# Side-chain replacements in a nanobody against a Bacillales VP1-like protein

The target is the parvovirus coat protein VP1-like protein from Bacillales, or possibly one domain of it.

Target sequence: MQRRRRAGKGLCYPGYNWCGPGCSGPWGPTNQVDSCCKKHDDCYKRFGPTKQCDEMLLNCLQSQINPRTKMGRDARLFYNVMRLRYDLR

Starting nanobody, numbered sequentially along the chain: EVQLVESGGGVVQPGGSLRLSCAASGVSLRFGWLYWYRQAAGIERELIARIVFGEPPYYVDSVKGRFTISRDNSENTMYLQMNSLRAEDTGLYYCAKPLSVTNAGGPAIWGQGTLVTVSS

Backbone model:
């Protein structure tokens, strides 16, 4: 188990500690969207890579989508990626 | 079905250029992250370039200034322009589209790779 961001060689999305492909902390979440990503990591750690964990992330992100803020636009980006994954499962 | 297919690899002399293509079907390259990786013999696959909407392209130091990543949305294709090639650039080059925004979910769509050999 790695708390180091092995894929954290500039892979976390700017402004986030938990969001971004290969992004895995170790710092606290920086905002509500980052909290969604941390909860998803925690869910996978406890239950494995279930569709239910992915659905929780999708719902959390969807509630934060807002075109008027950077965090809200980031939520849309992250949602679209996870939606694609969810639909492929 | 969803696929990424790399092309454009080949044999080139040091100092030469190649342009790699990564054509996607069944998935749009318009949004999210797109990566180029390479793998030299006996070495772990390494990220070399990344593009994501709204951000400048990222490059590892060893290719910065020599390689340029780009995307053509109308052809649903990503490119890697490689200039000033060196022997150490030899390897199998992959494109990838991550399907997760967290480390825990790690899956991605991967191509099969295209071989680049830099030799005299």
């Amino acid at each position: 188990m790695q708390r180091r961001r092995r894929a954290g060689k500039g892979l976390c999305y700017p402004g986030y500690n938990w969001c971004g492909p290969g992004c895995s902390g170790p710092w606290g979440p920086t905002n509500q969207v980052d909290s969604c990503c941390k909860k998803h990591d925690d869910c996978y750690k406890r239950f494995g890579p279930t569709k239910q964990c992915d659905e929780m992330l999708l719902n959390c992100l969807q509630s934060q989508i807002n075109p008027r803020t950077k965090m809200g636009r980031d939520a849309r980006l992250f949602y679209n990626v996870m939606r694609l994954r969810y639909d492929l499962r | 079905e969803v696929q990424l297919v790399e092309s454009g690899g080949g044999v080139v002399q040091p100092g030469g250029s190649l342009r790699l293509s990564c054509a996607a079907s069944g998935v749009s390259l318009r949004f999210g992250w797109l990566y180029w990786y390479r793998q030299a013999a006996g070495i772990e696959r390494e990220l070399i370039a990344r593009i994501v909407f709204g951000e400048p392209p990222y490059y590892v130091d060893s290719v910065k200034g020599r390689f340029t990543i780009s995307r053509d949305n109308s052809e649903n294709t990503m490119y890697l322009q490689m200039n000033s090639l060196r022997a150490e650039d030899t390897g199998l080059y992959y494109c990838a589209k991550p399907l997760s925004v967290t480390n825990a979910g790690g899956p991605a769509i991967w191509g099969q790779g295209t071989l680049v050999t830099v030799s005299s």

Every structure and every effect on binding described here comes from computation, not experiment.

## Design 1: V101T

The CDR3 replacement V101T is expected to reduce affinity sharply. In the starting nanobody, Val101 forms a backbone hydrogen bond with target Gly20 and nestles against target Phe78, Val81 and Met82. With threonine, no reliable binding arrangement emerges. The two side chains have nearly the same shape, so the likely cost is burying a hydroxyl among nonpolar groups. The starting design remains the current lead.

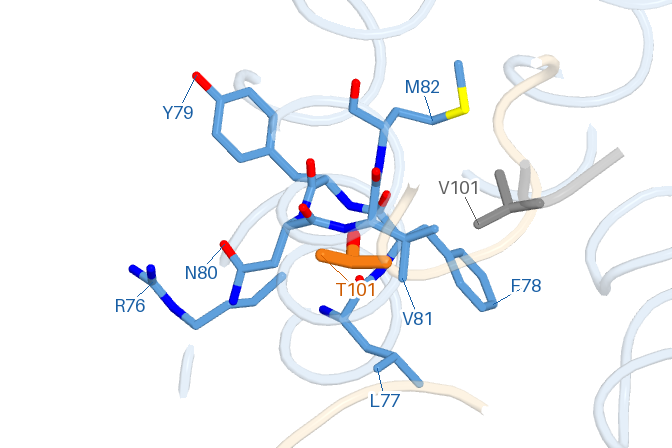
V101T laid onto the starting pose, with the old side chain in gray, the new one in orange, and target residues including Phe78, Val81 and Met82 in blue. The close-ups each come from a single predicted structure, whose polar contacts are dashed; the text follows the consensus of the predictions, so the two can differ.

## Design 2: A104W and G105S

Together, A104W and G105S are computed to be strongly unfavorable. In CDR3, Ala104 lies against target Asp41 and Tyr44 and hydrogen-bonds to Asp41 through its backbone, while Gly105 has no lasting contact. The variant cannot be placed with confidence. Tryptophan may be too bulky here, but either replacement could be responsible.

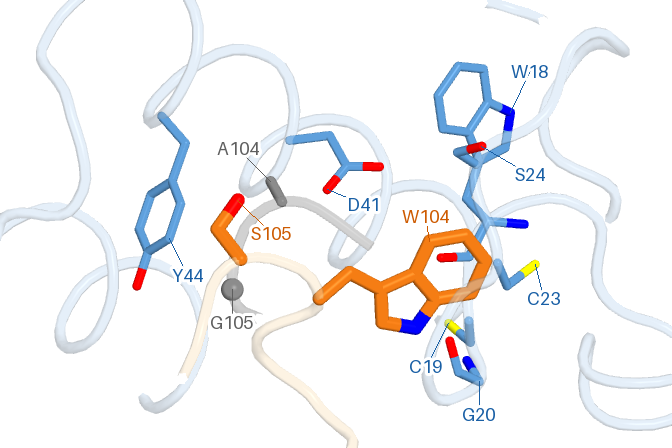
A104W and G105S laid onto the starting pose, near target Cys23, Asp41 and Tyr44.

## Design 3: G105P

With G105P, predicted affinity increases. Neither glycine nor proline keeps hold of the target, although the binder's Trp33 gains a contact with target Gly20. Proline restricts backbone motion, so it may help CDR3 adopt its bound shape. This design becomes the current lead.

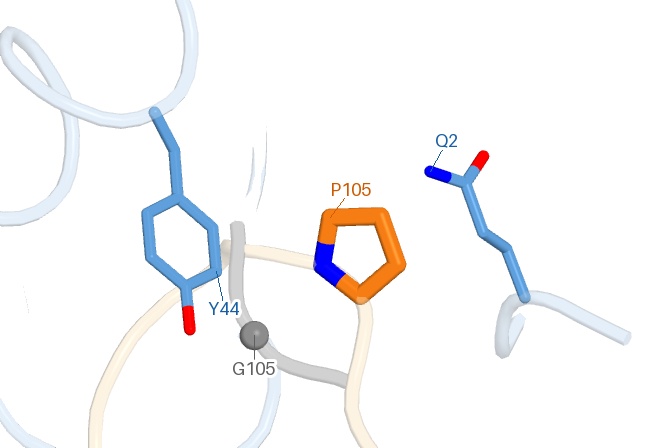
G105P, shown with target Gln2 and Tyr44.

## Design 4: R50F and N103F

The design carrying R50F and N103F ranks far lower than the current lead. Arg50, in CDR2, normally hydrogen-bonds to the backbone of target Gly10. Asn103, in CDR3, touches target Ser24 and makes backbone hydrogen bonds to target Cys23 and Asp41. With both polar residues turned aromatic, the model finds no convincing complex, and the two effects cannot be separated here.

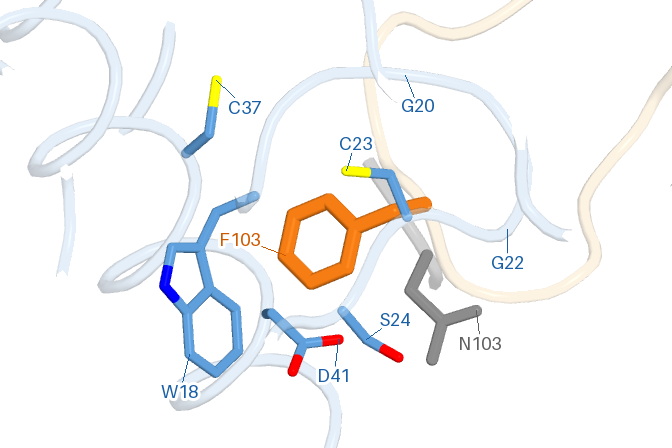
N103F among target Gly22, Cys23, Ser24 and Asp41.

## Design 5: R50F

R50F alone makes the nanobody much less likely to bind, by the model. A phenyl ring cannot donate the hydrogen bond that arginine offers the backbone of target Gly10, which may explain why no dependable pose remains. This replacement is enough to account for the drop in design 4, leaving the effect of N103F unknown.

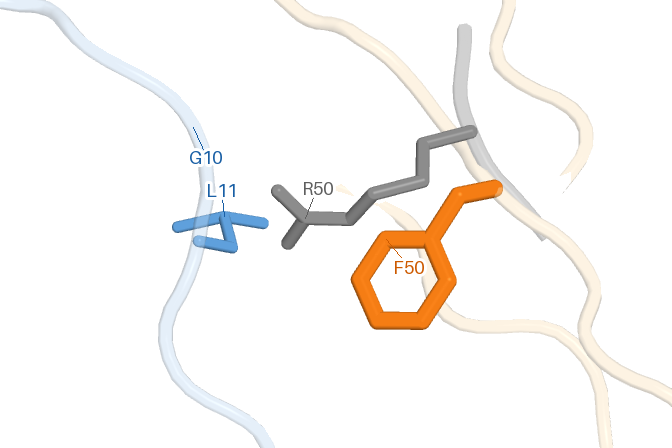
R50F beside target Gly10 and Leu11.

## Design 6: T102L

Predicted affinity decreases steeply with T102L. In the current lead, CDR3 residue Thr102 rests against target Cys37 and His40, hydrogen-bonds to target His40 and Asp41, and pairs its backbone with that of target Gly22. The leucine variant has no well-defined placement. Being larger and lacking a hydroxyl, leucine probably suits neither the space nor its polar neighbors.

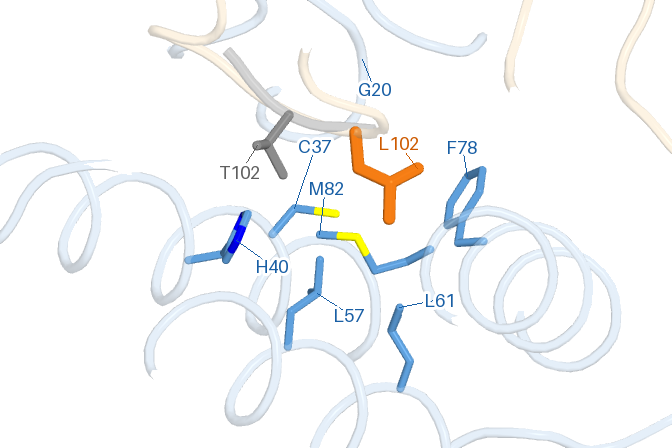
T102L with target Cys37, His40, Leu57 and Phe78.

## Design 7: F31Y and W33Y

The CDR1 replacements F31Y and W33Y are expected to reduce affinity greatly. Phe31 touches target Asn80, while Trp33 spans the target's loop residues Tyr13, Gly20 and Pro21 and its helical Leu77, Phe78 and Val81. The double variant yields no trustworthy pose. Losing tryptophan's broad ring is a plausible cause, though neither replacement is tested alone.

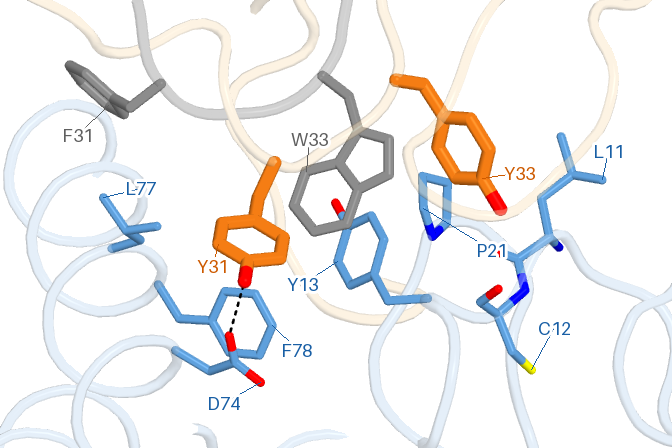
W33Y and F31Y, with target Tyr13, Pro21, Leu77 and Phe78.

## Design 8: T102D

T102D is computed to be highly unfavorable. Threonine's contacts with target Cys37, His40 and Asp41 give way to an uncertain placement of the whole nanobody. Aspartate would put a negative charge beside target Asp41 and remove a hydrogen-bond donor, so polarity alone appears insufficient at this position.

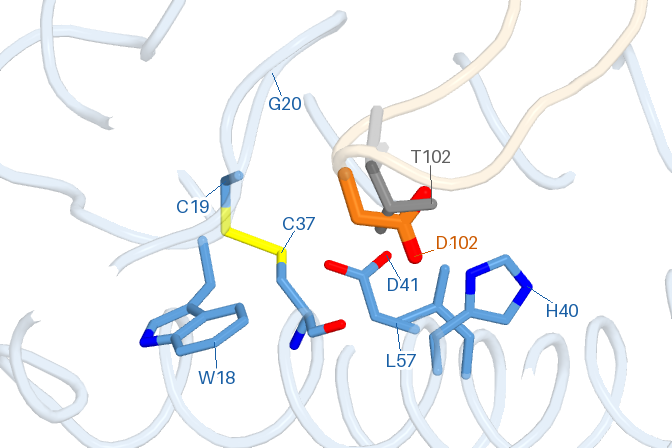
T102D near target Cys37, His40 and Asp41.

## Design 9: G54D

G54D leaves predicted affinity essentially unchanged. This CDR2 position has no persistent target contact before or after, which may be why it tolerates a charge. Elsewhere, binder Phe53 meets target Leu77 and binder Asn103 meets target Gly22, while binder Phe31 leaves target Asn80. The replacement is not carried forward.

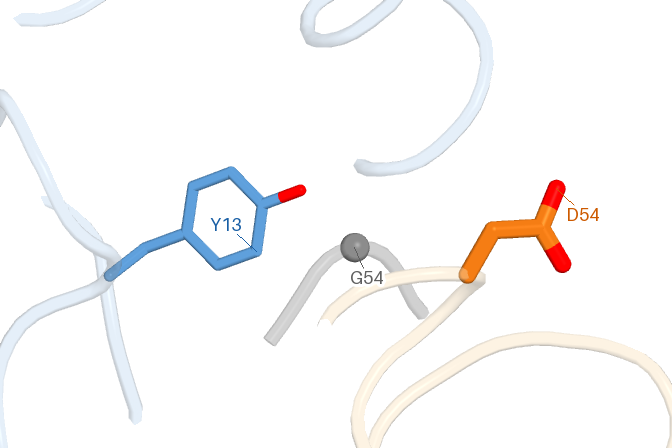
G54D, shown with target Tyr13.

## Design 10: S100K and P105D

Combining S100K with P105D gives a design that ranks much lower. In CDR3, Ser100 only grazes target Pro21, Val81 and Met82, and Pro105 has no steady partner. The model cannot settle on a complex for the variant. A long, charged lysine may fit poorly beside those nonpolar residues, losing proline may loosen the loop, or both.

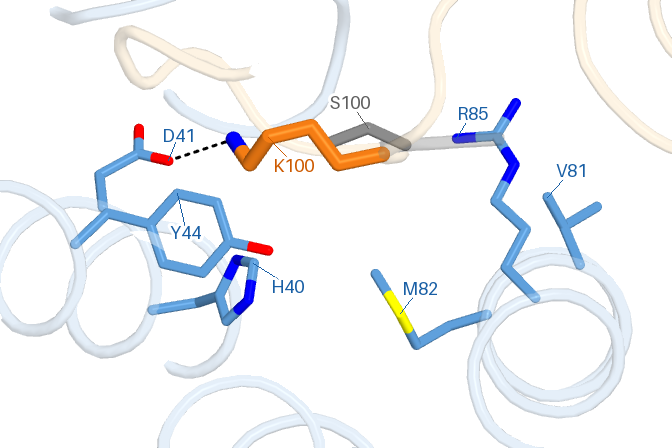
S100K with target Asp41, Tyr44, Val81, Met82 and Arg85.

## Design 11: V101L

By the model, V101L makes binding far less likely. Valine fits against target Phe78, Val81 and Met82, whereas leucine leaves the pose unresolved despite also being hydrophobic. Leucine branches one carbon farther from the backbone. Taken with V101T, this suggests that the site is sensitive to both shape and polarity.

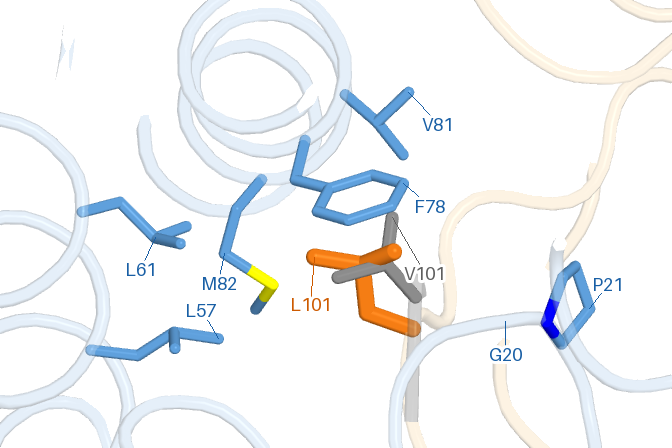
V101L among target Gly20, Phe78, Val81 and Met82.

## Design 12: T102N

A large decrease in predicted affinity follows T102N. Asparagine could in principle replace threonine's hydrogen bonds to target His40 and Asp41, yet no credible complex results. Its longer, flat amide may not fit where a hydroxyl and a methyl sit close to the backbone.

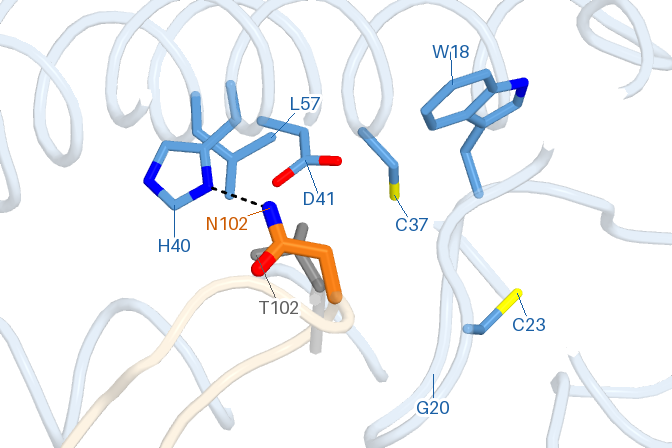
T102N beside target Cys23, Cys37, His40 and Asp41.

## Design 13: T102S and P107V

The pair T102S and P107V is computed to be unfavorable, though less severely than the earlier replacements of Thr102. Ser102 keeps the hydrogen bond to target His40 but loses the packing against Cys37 and His40 and the bonds to target Gly22 and Asp41. Binder Asn103 also loses its backbone bond to that aspartate, while binder Tyr35 settles against target Pro21.

Val107 leans on target Arg85 just as proline does. The contacts therefore hint that threonine's methyl helps seat the loop, although P107V may share the cost.

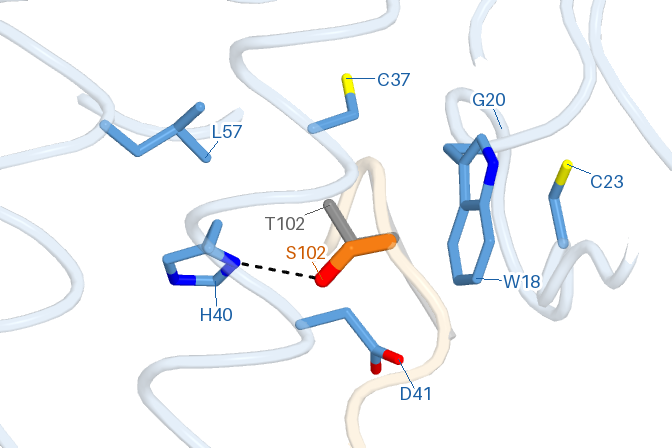
T102S with target Cys37, His40 and Asp41.

## Design 14: G32E

G32E is expected to reduce affinity markedly. Gly32, in CDR1, just brushes target Leu77 and Val81, and the glutamate variant has no secure placement. A charged side chain would probably crowd this hydrophobic helix face. Design 3 is still the current lead.

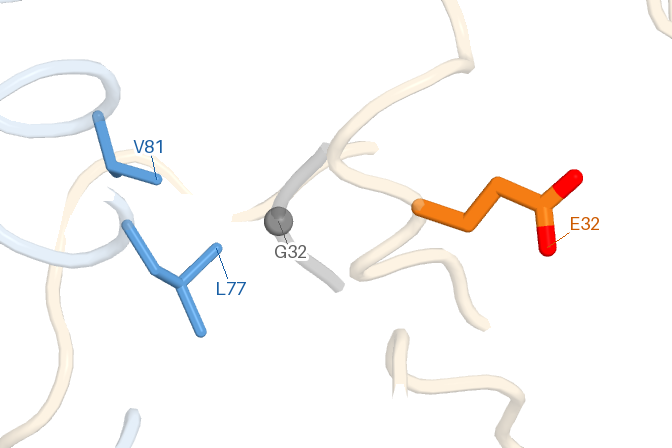
G32E laid onto the earlier design's pose, next to target Leu77 and Val81.

## Design 15: Y35E and V101I

Together, Y35E and V101I are expected to enhance affinity. Ile101 keeps valine's backbone bond to target Gly20 and its contacts with target Phe78, Val81 and Met82, and now also presses against Gly20. Like valine, it is nonpolar and branches at the beta carbon.

In CDR1, Glu35 only skims target Pro21, as tyrosine does. Binder Arg50, however, gains hydrogen bonds to the backbones of target Leu11 and Pro21 and lies against that proline, so glutamate's negative charge may be orienting the arginine. The binder gives up the contacts of Val27 with target Leu84 and Trp33 with target Gly20, along with the backbone bond from Thr102 to target Gly22. This comparison alone cannot divide the credit. Both replacements join G105P in the current lead.

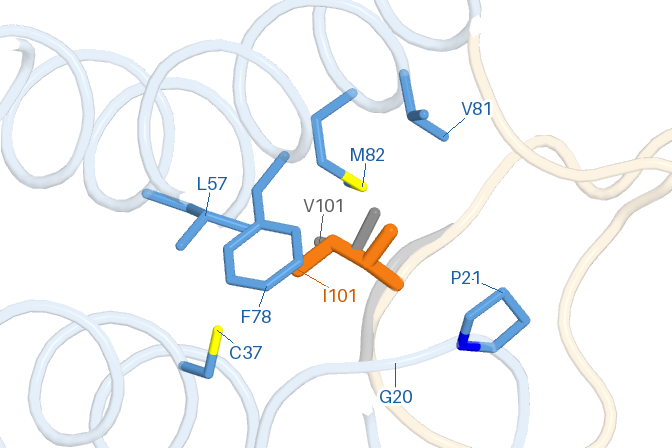
V101I among target Gly20, Phe78, Val81 and Met82.

## Design 16: E35Y and G106E

With E35Y and G106E, the design ranks far lower than the current lead. Gly106, in CDR3, has no stable contact, whereas Glu106 reaches target Pro21 and hydrogen-bonds to the backbone of target Gly22. Binder Thr102 regains its backbone bond to Gly22, and binder Ala104 meets target Tyr44. Yet Tyr35 only lightly touches target Leu11 and Pro21, and Arg50 loses its hold on both. The added contacts apparently do not make up for that loss.

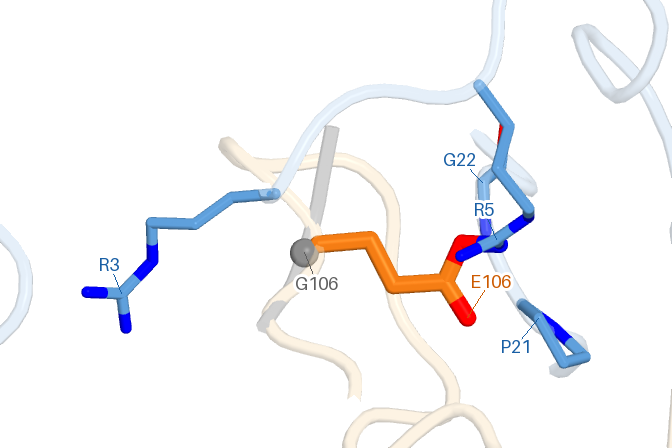
G106E near target Arg3, Arg5, Pro21 and Gly22.

## Design 17: E35Y

On its own, E35Y is computed to be strongly unfavorable. Tyr35 makes only glancing contact with target Lys9, Gly10, Leu11 and Pro21. Binder Thr102 gains a hydrogen bond to target Asp41, but Arg50 again lets go of target Leu11 and Pro21. This isolates Glu35 as important to the current lead and supports the inference that it acts through Arg50.

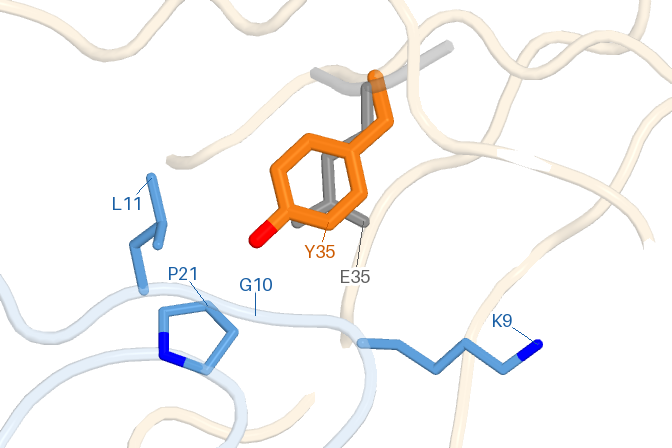
E35Y beside target Lys9, Gly10, Leu11 and Pro21.

## Design 18: I101V and G106E

Predicted affinity stays about level with I101V and G106E. Val101 retains the hydrophobic contacts and the backbone bond to target Gly20, losing only its packing against that glycine. Glu106 hydrogen-bonds to the backbone of target Gly22, which binder Ala104 no longer touches. Valine seems adequate when Glu35 is present, although the two replacements could offset each other. Neither is kept.

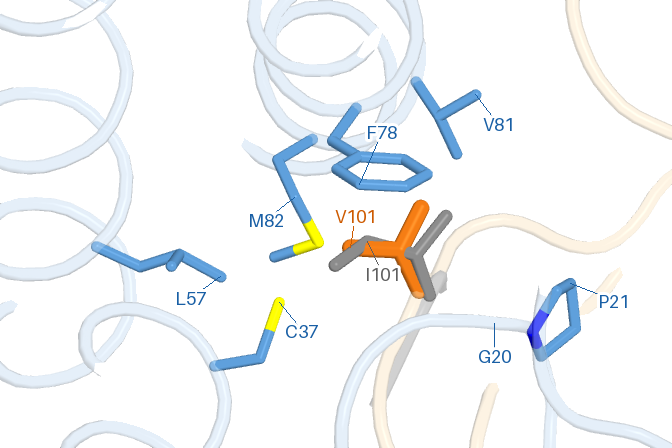
I101V with target Gly20, Phe78, Val81 and Met82.

## What the predictions favor

Design 15, carrying Y35E, V101I and G105P, is the overall best. It ranks far higher than the start, and its interface is predicted with moderate confidence.

Final sequence: EVQLVESGGGVVQPGGSLRLSCAASGVSLRFGWLEWYRQAAGIERELIARIVFGEPPYYVDSVKGRFTISRDNSENTMYLQMNSLRAEDTGLYYCAKPLSITNAPGPAIWGQGTLVTVSS

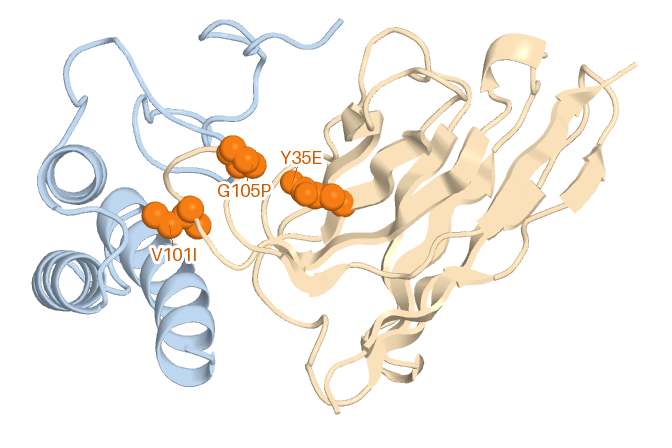
The whole final complex, with the target in pale blue, the binder in pale orange and the side chains that differ from the start as orange spheres.

CDR3 carries much of the modelled interface. The predictions favor a nonpolar, beta-branched isoleucine or valine at 101 against target Phe78, Val81 and Met82, followed by a compact threonine at 102 against target Cys37 and His40. Proline is favored at 105, probably for loop shape. Around them, binder Leu99 covers target Leu84, Arg85 and Leu88, and binder Asn103 bonds to target Cys23 and Asp41, though neither is varied alone.

Outside CDR3, the predictions favor Arg50 as a hydrogen-bond donor to the target's loop backbone, with an acidic Glu35 as its likely support. Binder Trp33 spreads a broad aromatic surface between the target's loop and helix, and appears worth keeping.

They disfavor threonine or leucine at 101, larger or charged side chains at 102, glutamate at 32, tyrosine at 35 and phenylalanine at 50. Tyrosine at 33, lysine at 100 and aromatic residues at 103 or 104 also warrant caution, although each ranks poorly only as part of a pair.